The target is an S24 family peptidase from Parabacteroides, possibly a single domain of it.

Target sequence: MKTNFEDIREAGYCYAAFRVVGDSMDNGLRDSFEDGDKLLVLPVSIEELKEGQSGFWVLEVGSSILFKQITKYDRGSETIVCHSLNPNYKDISVSVGQINKAYRVVQRRSKHTLYPAYEDI

Starting nanobody sequence (both chains numbered sequentially, without an antibody scheme): QVQLQESGGGLVQPGGSLRLSCAASGSTISNYIVGWYRQAPGKQREPVAISFTLGVTLYAEPVKGRFTISRDNAQNKVYLQMNSLKPEDTAVYYCWLLDYQRNTDSWGQGTQVTVSS

In silico complex, binder last:
Amino acid sequence: MKTNFEDIREAGYCYAAFRVVGDSMDNGLRDSFEDGDKLLVLPVSIEELKEGQSGFWVLEVGSSILFKQITKYDRGSETIVCHSLNPNYKDISVSVGQINKAYRVVQRRSKHTLYPAYEDI
Amino acid sequence: QVQLQESGGGLVQPGGSLRLSCAASGSTISNYIVGWYRQAPGKQREPVAISFTLGVTLYAEPVKGRFTISRDNAQNKVYLQMNSLKPEDTAVYYCWLLDYQRNTDSWGQGTQVTVSS
Repeated sequence: MKTNFEDIREAGYCYAAFRVVGDSMDNGLRDSFEDGDKLLVLPVSIEELKEGQSGFWVLEVGSSILFKQITKYDRGSETIVCHSLNPNYKDISVSVGQINKAYRVVQRRSKHTLYPAYEDI
Repeated sequence: QVQLQESGGGLVQPGGSLRLSCAASGSTISNYIVGWYRQAPGKQREPVAISFTLGVTLYAEPVKGRFTISRDNAQNKVYLQMNSLKPEDTAVYYCWLLDYQRNTDSWGQGTQVTVSS
């Protein structure tokens, strides 16, 4: 019996998928993310983001969608430090209060996909 | 082709613990989604725990707080620690591996877990 992506959803989780645009998360290593890569993500609440900030995230901030690594949460100012894996991009700070939606990135796959269309990011 | 072999099943009393182990061969597990499914008699196979490559785990609701999935990439093994076992946990437990890139999976042969007085 083959298990596909739909079987993972039966564990009671909603999934979303995003397509990487640009090179801000590409550092040339196999563990980084290239333009056209697809991201499997889990939506999480802002409260859950405050509890487990480390790792790779897709964040809706105002009208923008960001794909970054979160490296630090400053509880006093309620800001997160968002890091781009490409060293040509500087870290940015984002107020948690500006975040409309948060998604934890759980898997990367090739930009050549056999699955339904993804939203661009 | 990745091959998977489970071990660690057996008979245990309610409230007891078991640790299932899954040895992988033919490829390293570090780049695959891995997990555990179970199938009770007369029921469909259902997911129990899933470990993604970027450090996130998911658990089926009936096992949250009682079961823990883990990986040992150096030993090429996947584990399921099962605590506070209940009779409804009785099933054949299967190790599972998904190559998300190709949408292909591999299954072990299963190990029986029986929770009974």

All structures and effects on binding described here were inferred by computation, and none was measured.

The first variant carried L54E in the nanobody's CDR2, where Leu54 lay along a target strand at Val105, Val106 and Gln107. The swap was computed to be unfavorable. The variant could not be placed reliably on the target, so its contacts were unknown. A likely reason is that a carboxylate gives up water at a high cost beside valine side chains.

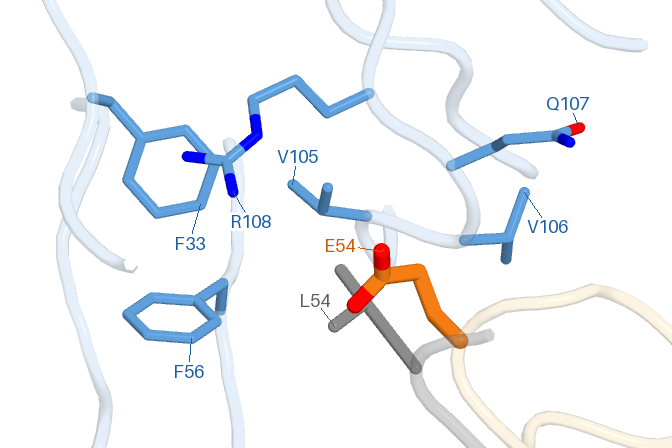
L54E near target Val105, Val106 and Gln107, with the old side chain in gray, the new one in orange and target residues in blue. Throughout, dashed lines are the polar contacts of just the one model drawn; the discussion ignores those that don't recur across predictions.

L58F changed another CDR2 leucine, which rested against the target's Tyr13 and Leu42. This was computed to be unfavorable, and no dependable model of the complex emerged. Phenylalanine kept the position hydrophobic, so the size or flat shape of its ring may have been the difficulty.

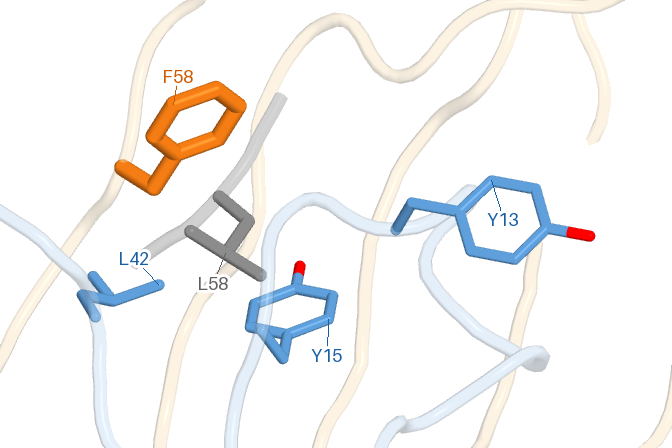
L58F with target Tyr13, Tyr15 and Leu42.

F52L replaced the CDR2 ring that touched Leu40 and Val106 on the target's strands. The computed effect was unfavorable, with the binding mode left uncertain. Leucine probably covered this nonpolar surface less fully than phenylalanine had.

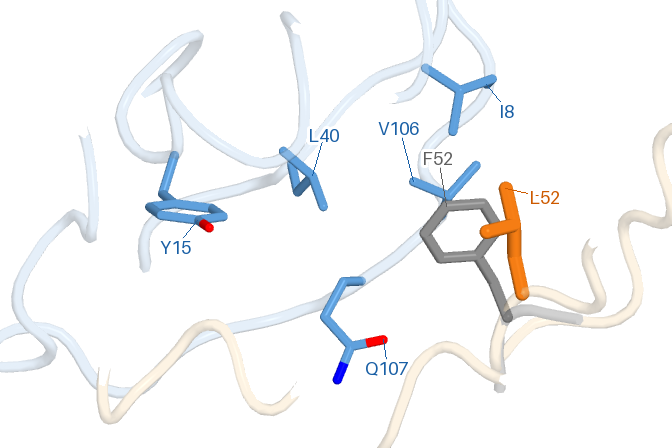
F52L with target Ile8, Leu40 and Val106.

L58F + D105E paired the swap beside target Tyr13 and Leu42 with one in CDR3, where the binder's Asp105 touched target Thr3 and hydrogen-bonded to its backbone. The pair was computed to be unfavorable and yielded no trustworthy structure. Since L58F had already fared poorly alone, little could be learned about lengthening the acidic side chain.

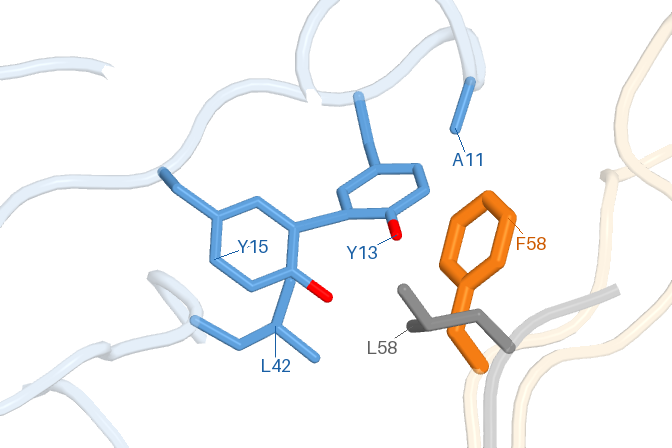
The L58F swap of L58F + D105E, with target Ala11, Tyr13 and Leu42.

Next came Y32L + L58I. The binder's Tyr32, in CDR1, had no consistent contact with the target, while its Leu58 met target Tyr13 and Leu42. The combination was computed to be favorable and became the parent sequence. Leu32 also stayed clear of the target. Ile58 kept the contact with Tyr13 but largely gave up Leu42, and the binder's Arg102 gained a contact with target Tyr115. Isoleucine's branching near the backbone may have suited the CDR2 strand, or Leu32 may have altered CDR1 indirectly. Neither swap was tried alone, so the gain could not be assigned.

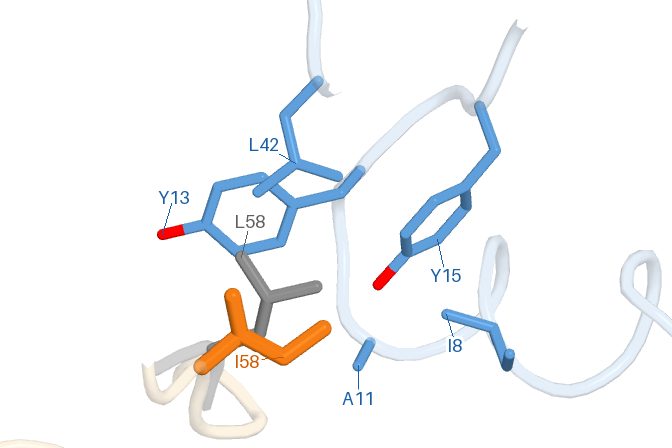
The L58I swap of Y32L + L58I, with target Tyr13, Tyr15 and Leu42.

I33Y enlarged a CDR1 side chain that sat against the target's Gln107. Here the computed result was strongly unfavorable, and the nanobody had no well-defined position on the target. A long, rigid phenol may not have fitted where the compact isoleucine did.

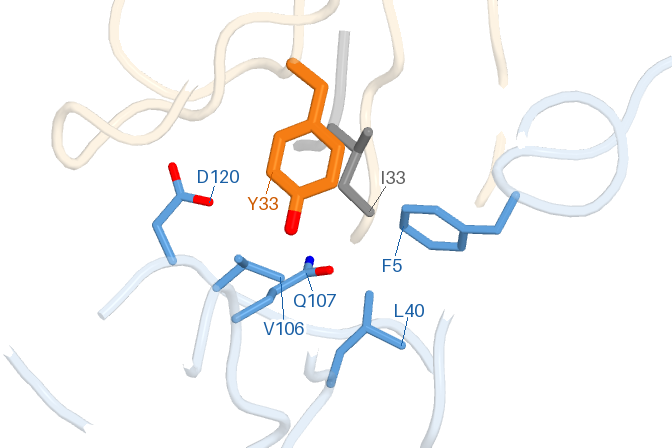
I33Y with target Phe5, Leu40 and Gln107.

I50M + L54A altered CDR2 at both sites. The binder's Ile50 touched Ile8 on a target helix, and its Leu54 lay over target Val105, Val106 and Gln107, with a main-chain hydrogen bond to Val106. Together the swaps were computed to be strongly unfavorable, and the complex could not be modelled with confidence. Alanine removed most of a hydrophobic side chain and methionine replaced a stiff one with a flexible one, so either could have been responsible.

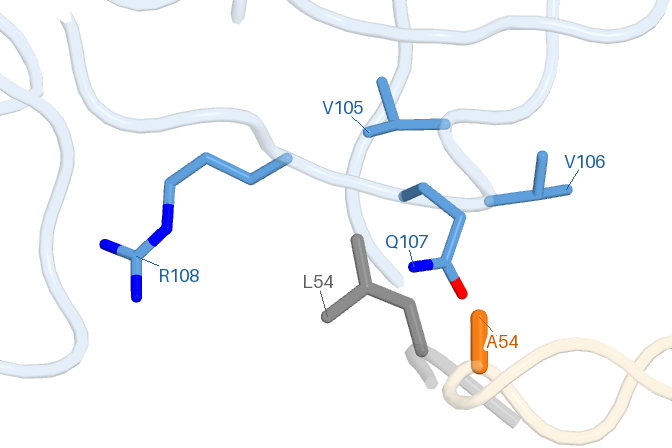
The L54A swap of I50M + L54A, with target Val105, Val106 and Gln107.

In CDR3, N103Y replaced an asparagine that only grazed the target's Lys2 and Tyr118. The swap was computed to be favorable and joined Y32L + L58I in the parent sequence. Tyr103 settled against target Arg109. An aromatic ring can lie along an arginine's aliphatic stem or face its charged tip, and this probably added a useful contact where there had been little to lose.

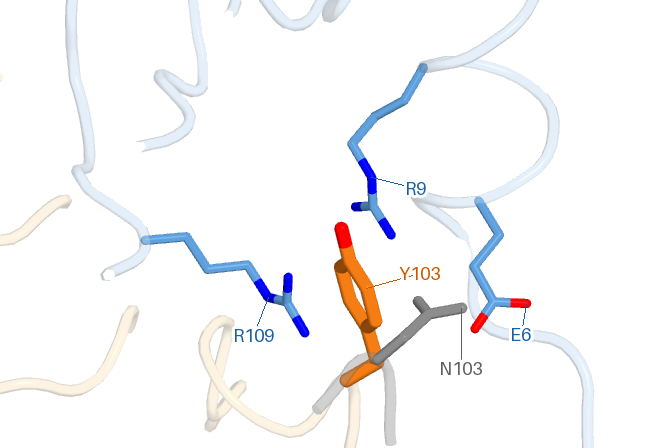
N103Y with target Glu6, Arg9 and Arg109.

F52Y + I58P returned to CDR2. In the parent sequence, Phe52 now touched target Tyr15 and Val106, and Ile58 only brushed target Tyr15 and Leu42. This variant was computed to be strongly unfavorable, with no reliable bound arrangement. The added hydroxyl might have been buried without a partner, and proline, which lacks a backbone NH, might have distorted the binder's strand. The two effects could not be separated.

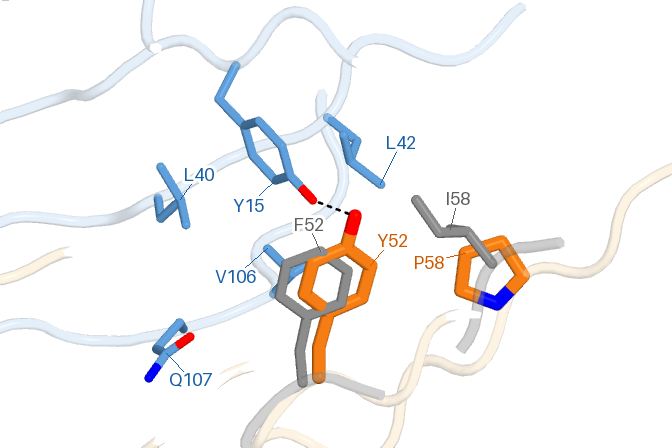
F52Y + I58P with target Tyr15, Leu40, Leu42 and Val106.

T53L changed a CDR2 threonine that touched the target's Gln107 and hydrogen-bonded to it through both side chain and backbone. The computed outcome was strongly unfavorable, and the model gave no firm placement. Leucine could not supply the hydroxyl's hydrogen bond and brought extra bulk next to a polar amide, both plausible causes.

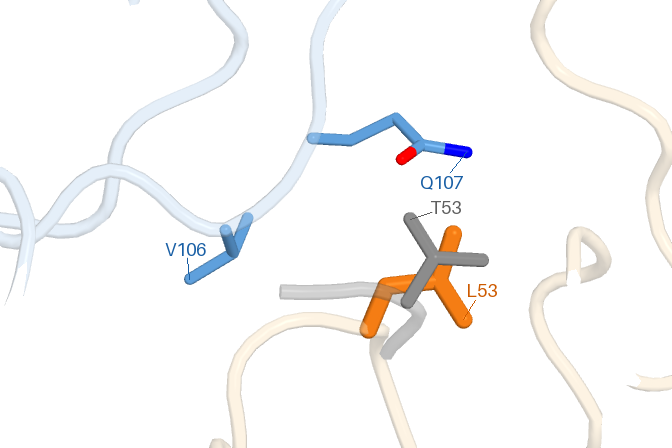
T53L with target Val106 and Gln107.

F52W + Y100M exchanged an aromatic residue in each of CDR2 and CDR3. The binder's Phe52 met target Tyr15 and Val106, while its Tyr100 lay against target Leu40, Gln107 and Arg109 and made a backbone hydrogen bond to Arg109. The pair was computed to be strongly unfavorable, and its contacts could not be established. Tryptophan may have crowded position 52, methionine may have lacked the flat surface needed at position 100, or both.

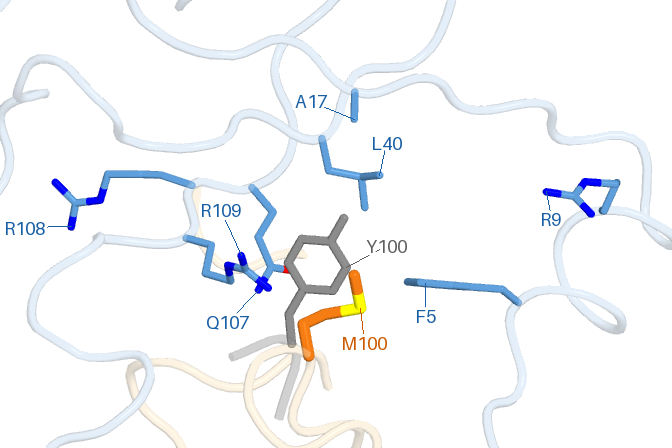
The Y100M swap of F52W + Y100M, with target Leu40, Gln107 and Arg109.

F52L was then tried again, this time in the parent sequence carrying Y32L + L58I + N103Y, where Phe52 touched target Tyr15 and Val106. In this setting it was computed to be strongly unfavorable, again without a credible complex. The swaps gained elsewhere apparently did not make up for losing the ring.

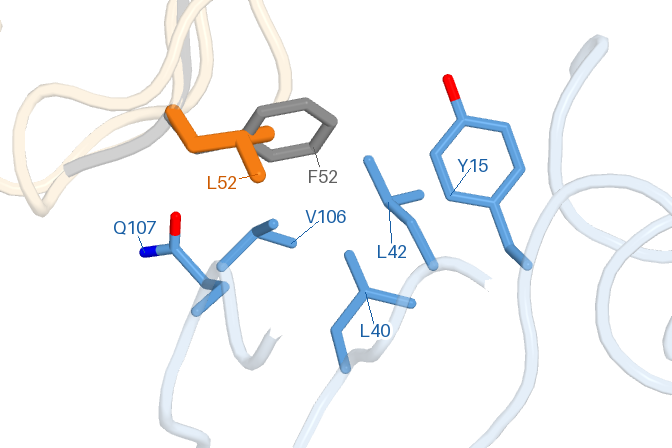
F52L laid onto the earlier design's pose, with target Tyr15, Leu40 and Val106.

V56Q affected the CDR2 valine that rested on the target's Arg104 and Val106. It was computed to be strongly unfavorable, and how the variant would sit remained unresolved. Glutamine can hydrogen-bond with arginine, but the site probably depended on a short hydrophobic side chain fitting closely against Val106 and the arginine's stem.

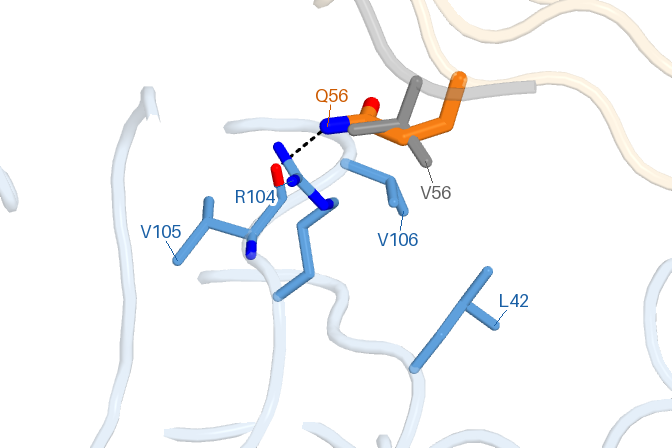
V56Q with target Arg104, Val105 and Val106.

Y100W changed only the CDR3 tyrosine that lay against target Leu40, Gln107 and Arg109, with its backbone bonded to Arg109. The swap was computed to be strongly favorable and was carried into the parent sequence. Trp100 kept all of those interactions and also reached target Phe5, Lys38, Leu39 and Arg108. Elsewhere, the binder's framework Tyr37 gained a hydrogen bond to target Asp7, which the binder's Ile50 and Trp96 now touched as well. The broader indole probably filled the space between the target's strands and Phe5 more completely, and may have helped seat the nanobody against the helix bearing Asp7.

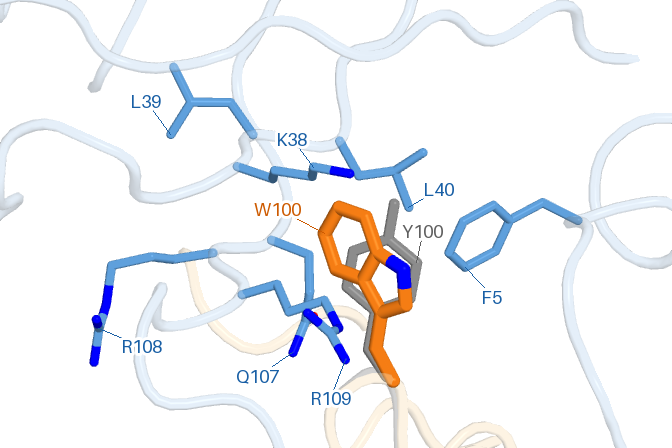
Y100W with target Phe5, Lys38, Leu39, Leu40, Gln107, Arg108 and Arg109.

L98W enlarged a nearby CDR3 residue, which touched Lys2 and Phe5 at the target's N-terminus. The computed effect was strongly unfavorable. Trp98 met target Ile8 and Leu40 instead. The binder's Phe52 lost target Ile8 and picked up Tyr15, while binder Tyr37 and Ile50 both lost their hold on target Asp7. The indole seemed to intrude on space that Phe52 had used and to displace the helix contacts, so its own hydrophobic contacts came at its neighbors' expense.

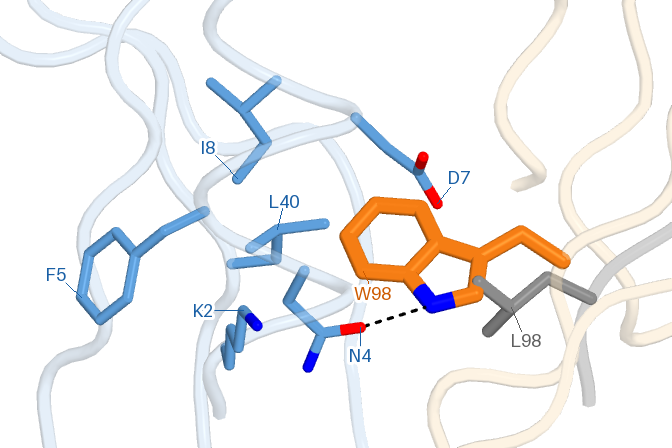
L98W with target Lys2, Phe5, Asp7, Ile8 and Leu40.

L54T replaced the CDR2 leucine that by now touched target Phe33 as well as Val105, Val106 and Gln107, and still shared a main-chain hydrogen bond with Val106. This was computed to be strongly unfavorable and produced no convincing bound structure. Threonine is shorter and more polar. As with glutamate and possibly alanine, the likely cost was the loss of leucine's hydrophobic cover over this patch.

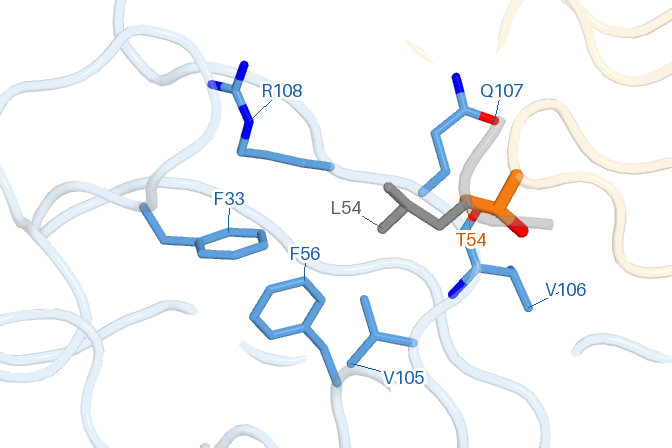
L54T with target Phe33, Val105, Val106 and Gln107.

F52V shortened the CDR2 residue that sat among the target's Ile8, Leu40 and Val106. The swap was computed to be strongly unfavorable, leaving the nanobody's placement in doubt. Valine was probably too small to bridge the target's helix and strands, in line with the results for leucine.

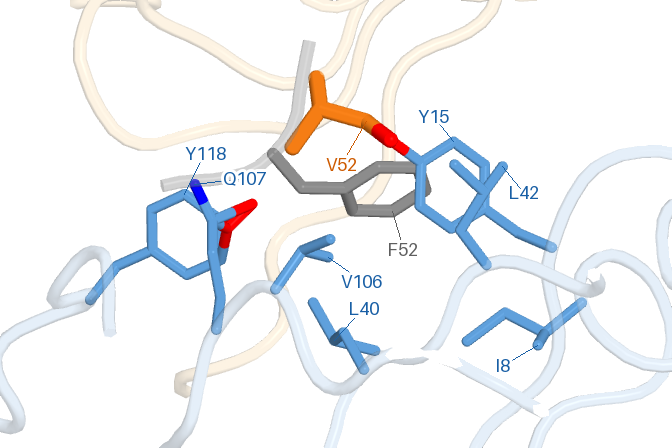
F52V with target Ile8, Leu40 and Val106.

The best design overall carried Y32L + L58I + Y100W + N103Y. It was computed to be far more favorable than the starting nanobody, and its interface was predicted with confidence.

Final nanobody sequence: QVQLQESGGGLVQPGGSLRLSCAASGSTISNLIVGWYRQAPGKQREPVAISFTLGVTIYAEPVKGRFTISRDNAQNKVYLQMNSLKPEDTAVYYCWLLDWQRYTDSWGQGTQVTVSS

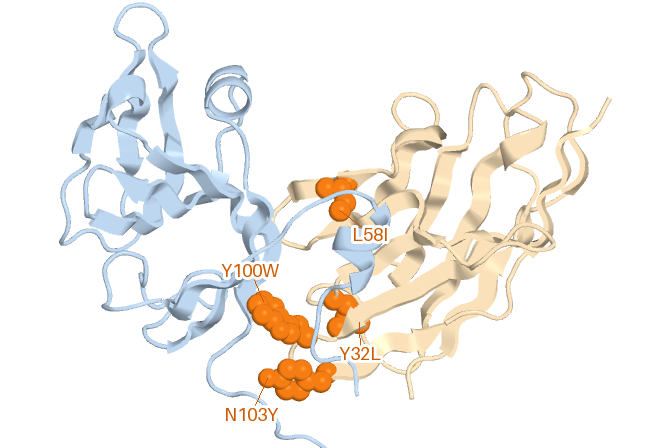
The whole final complex, with the target in pale blue, the binder in pale orange and the side chains that differ from the start as orange spheres.

For this target, the predictions favored a binder that gripped the strand from Arg104 to Arg109 with both CDR2 and CDR3. In CDR2, that meant phenylalanine at position 52 among target Ile8, Leu40 and Val106, threonine at 53 to hydrogen-bond with Gln107, leucine at 54 over Phe33 and the strand's valines, and valine at 56 against Arg104 and Val106. Isoleucine served at position 33, next to target Phe5 and Gln107, and at 58, next to Tyr13, though the benefit of Ile58 was never separated from that of Leu32.

In CDR3, the predictions favored aromatic side chains at positions 100 and 103. Tryptophan at 100, spanning target Phe5 and both strands, gave the largest predicted gain. Tyrosine at 103 lay against target Arg109 and, in the final model, also hydrogen-bonded to it and touched Met1, Lys2 and Thr3. The binder's Tyr37, Ile50 and Trp96 gathered around target Asp7, and its Asp105 formed a salt bridge with target Lys2 despite lying near the like charge of Asp7.

The predictions argued against charged or polar side chains at binder positions 54 and 56, smaller ones at 52, and loss of the threonine at 53. They also disfavored the bulky rings tried at 33, 58 and 98. Added size was predicted to help where it extended contact with the target while leaving the existing interface in place.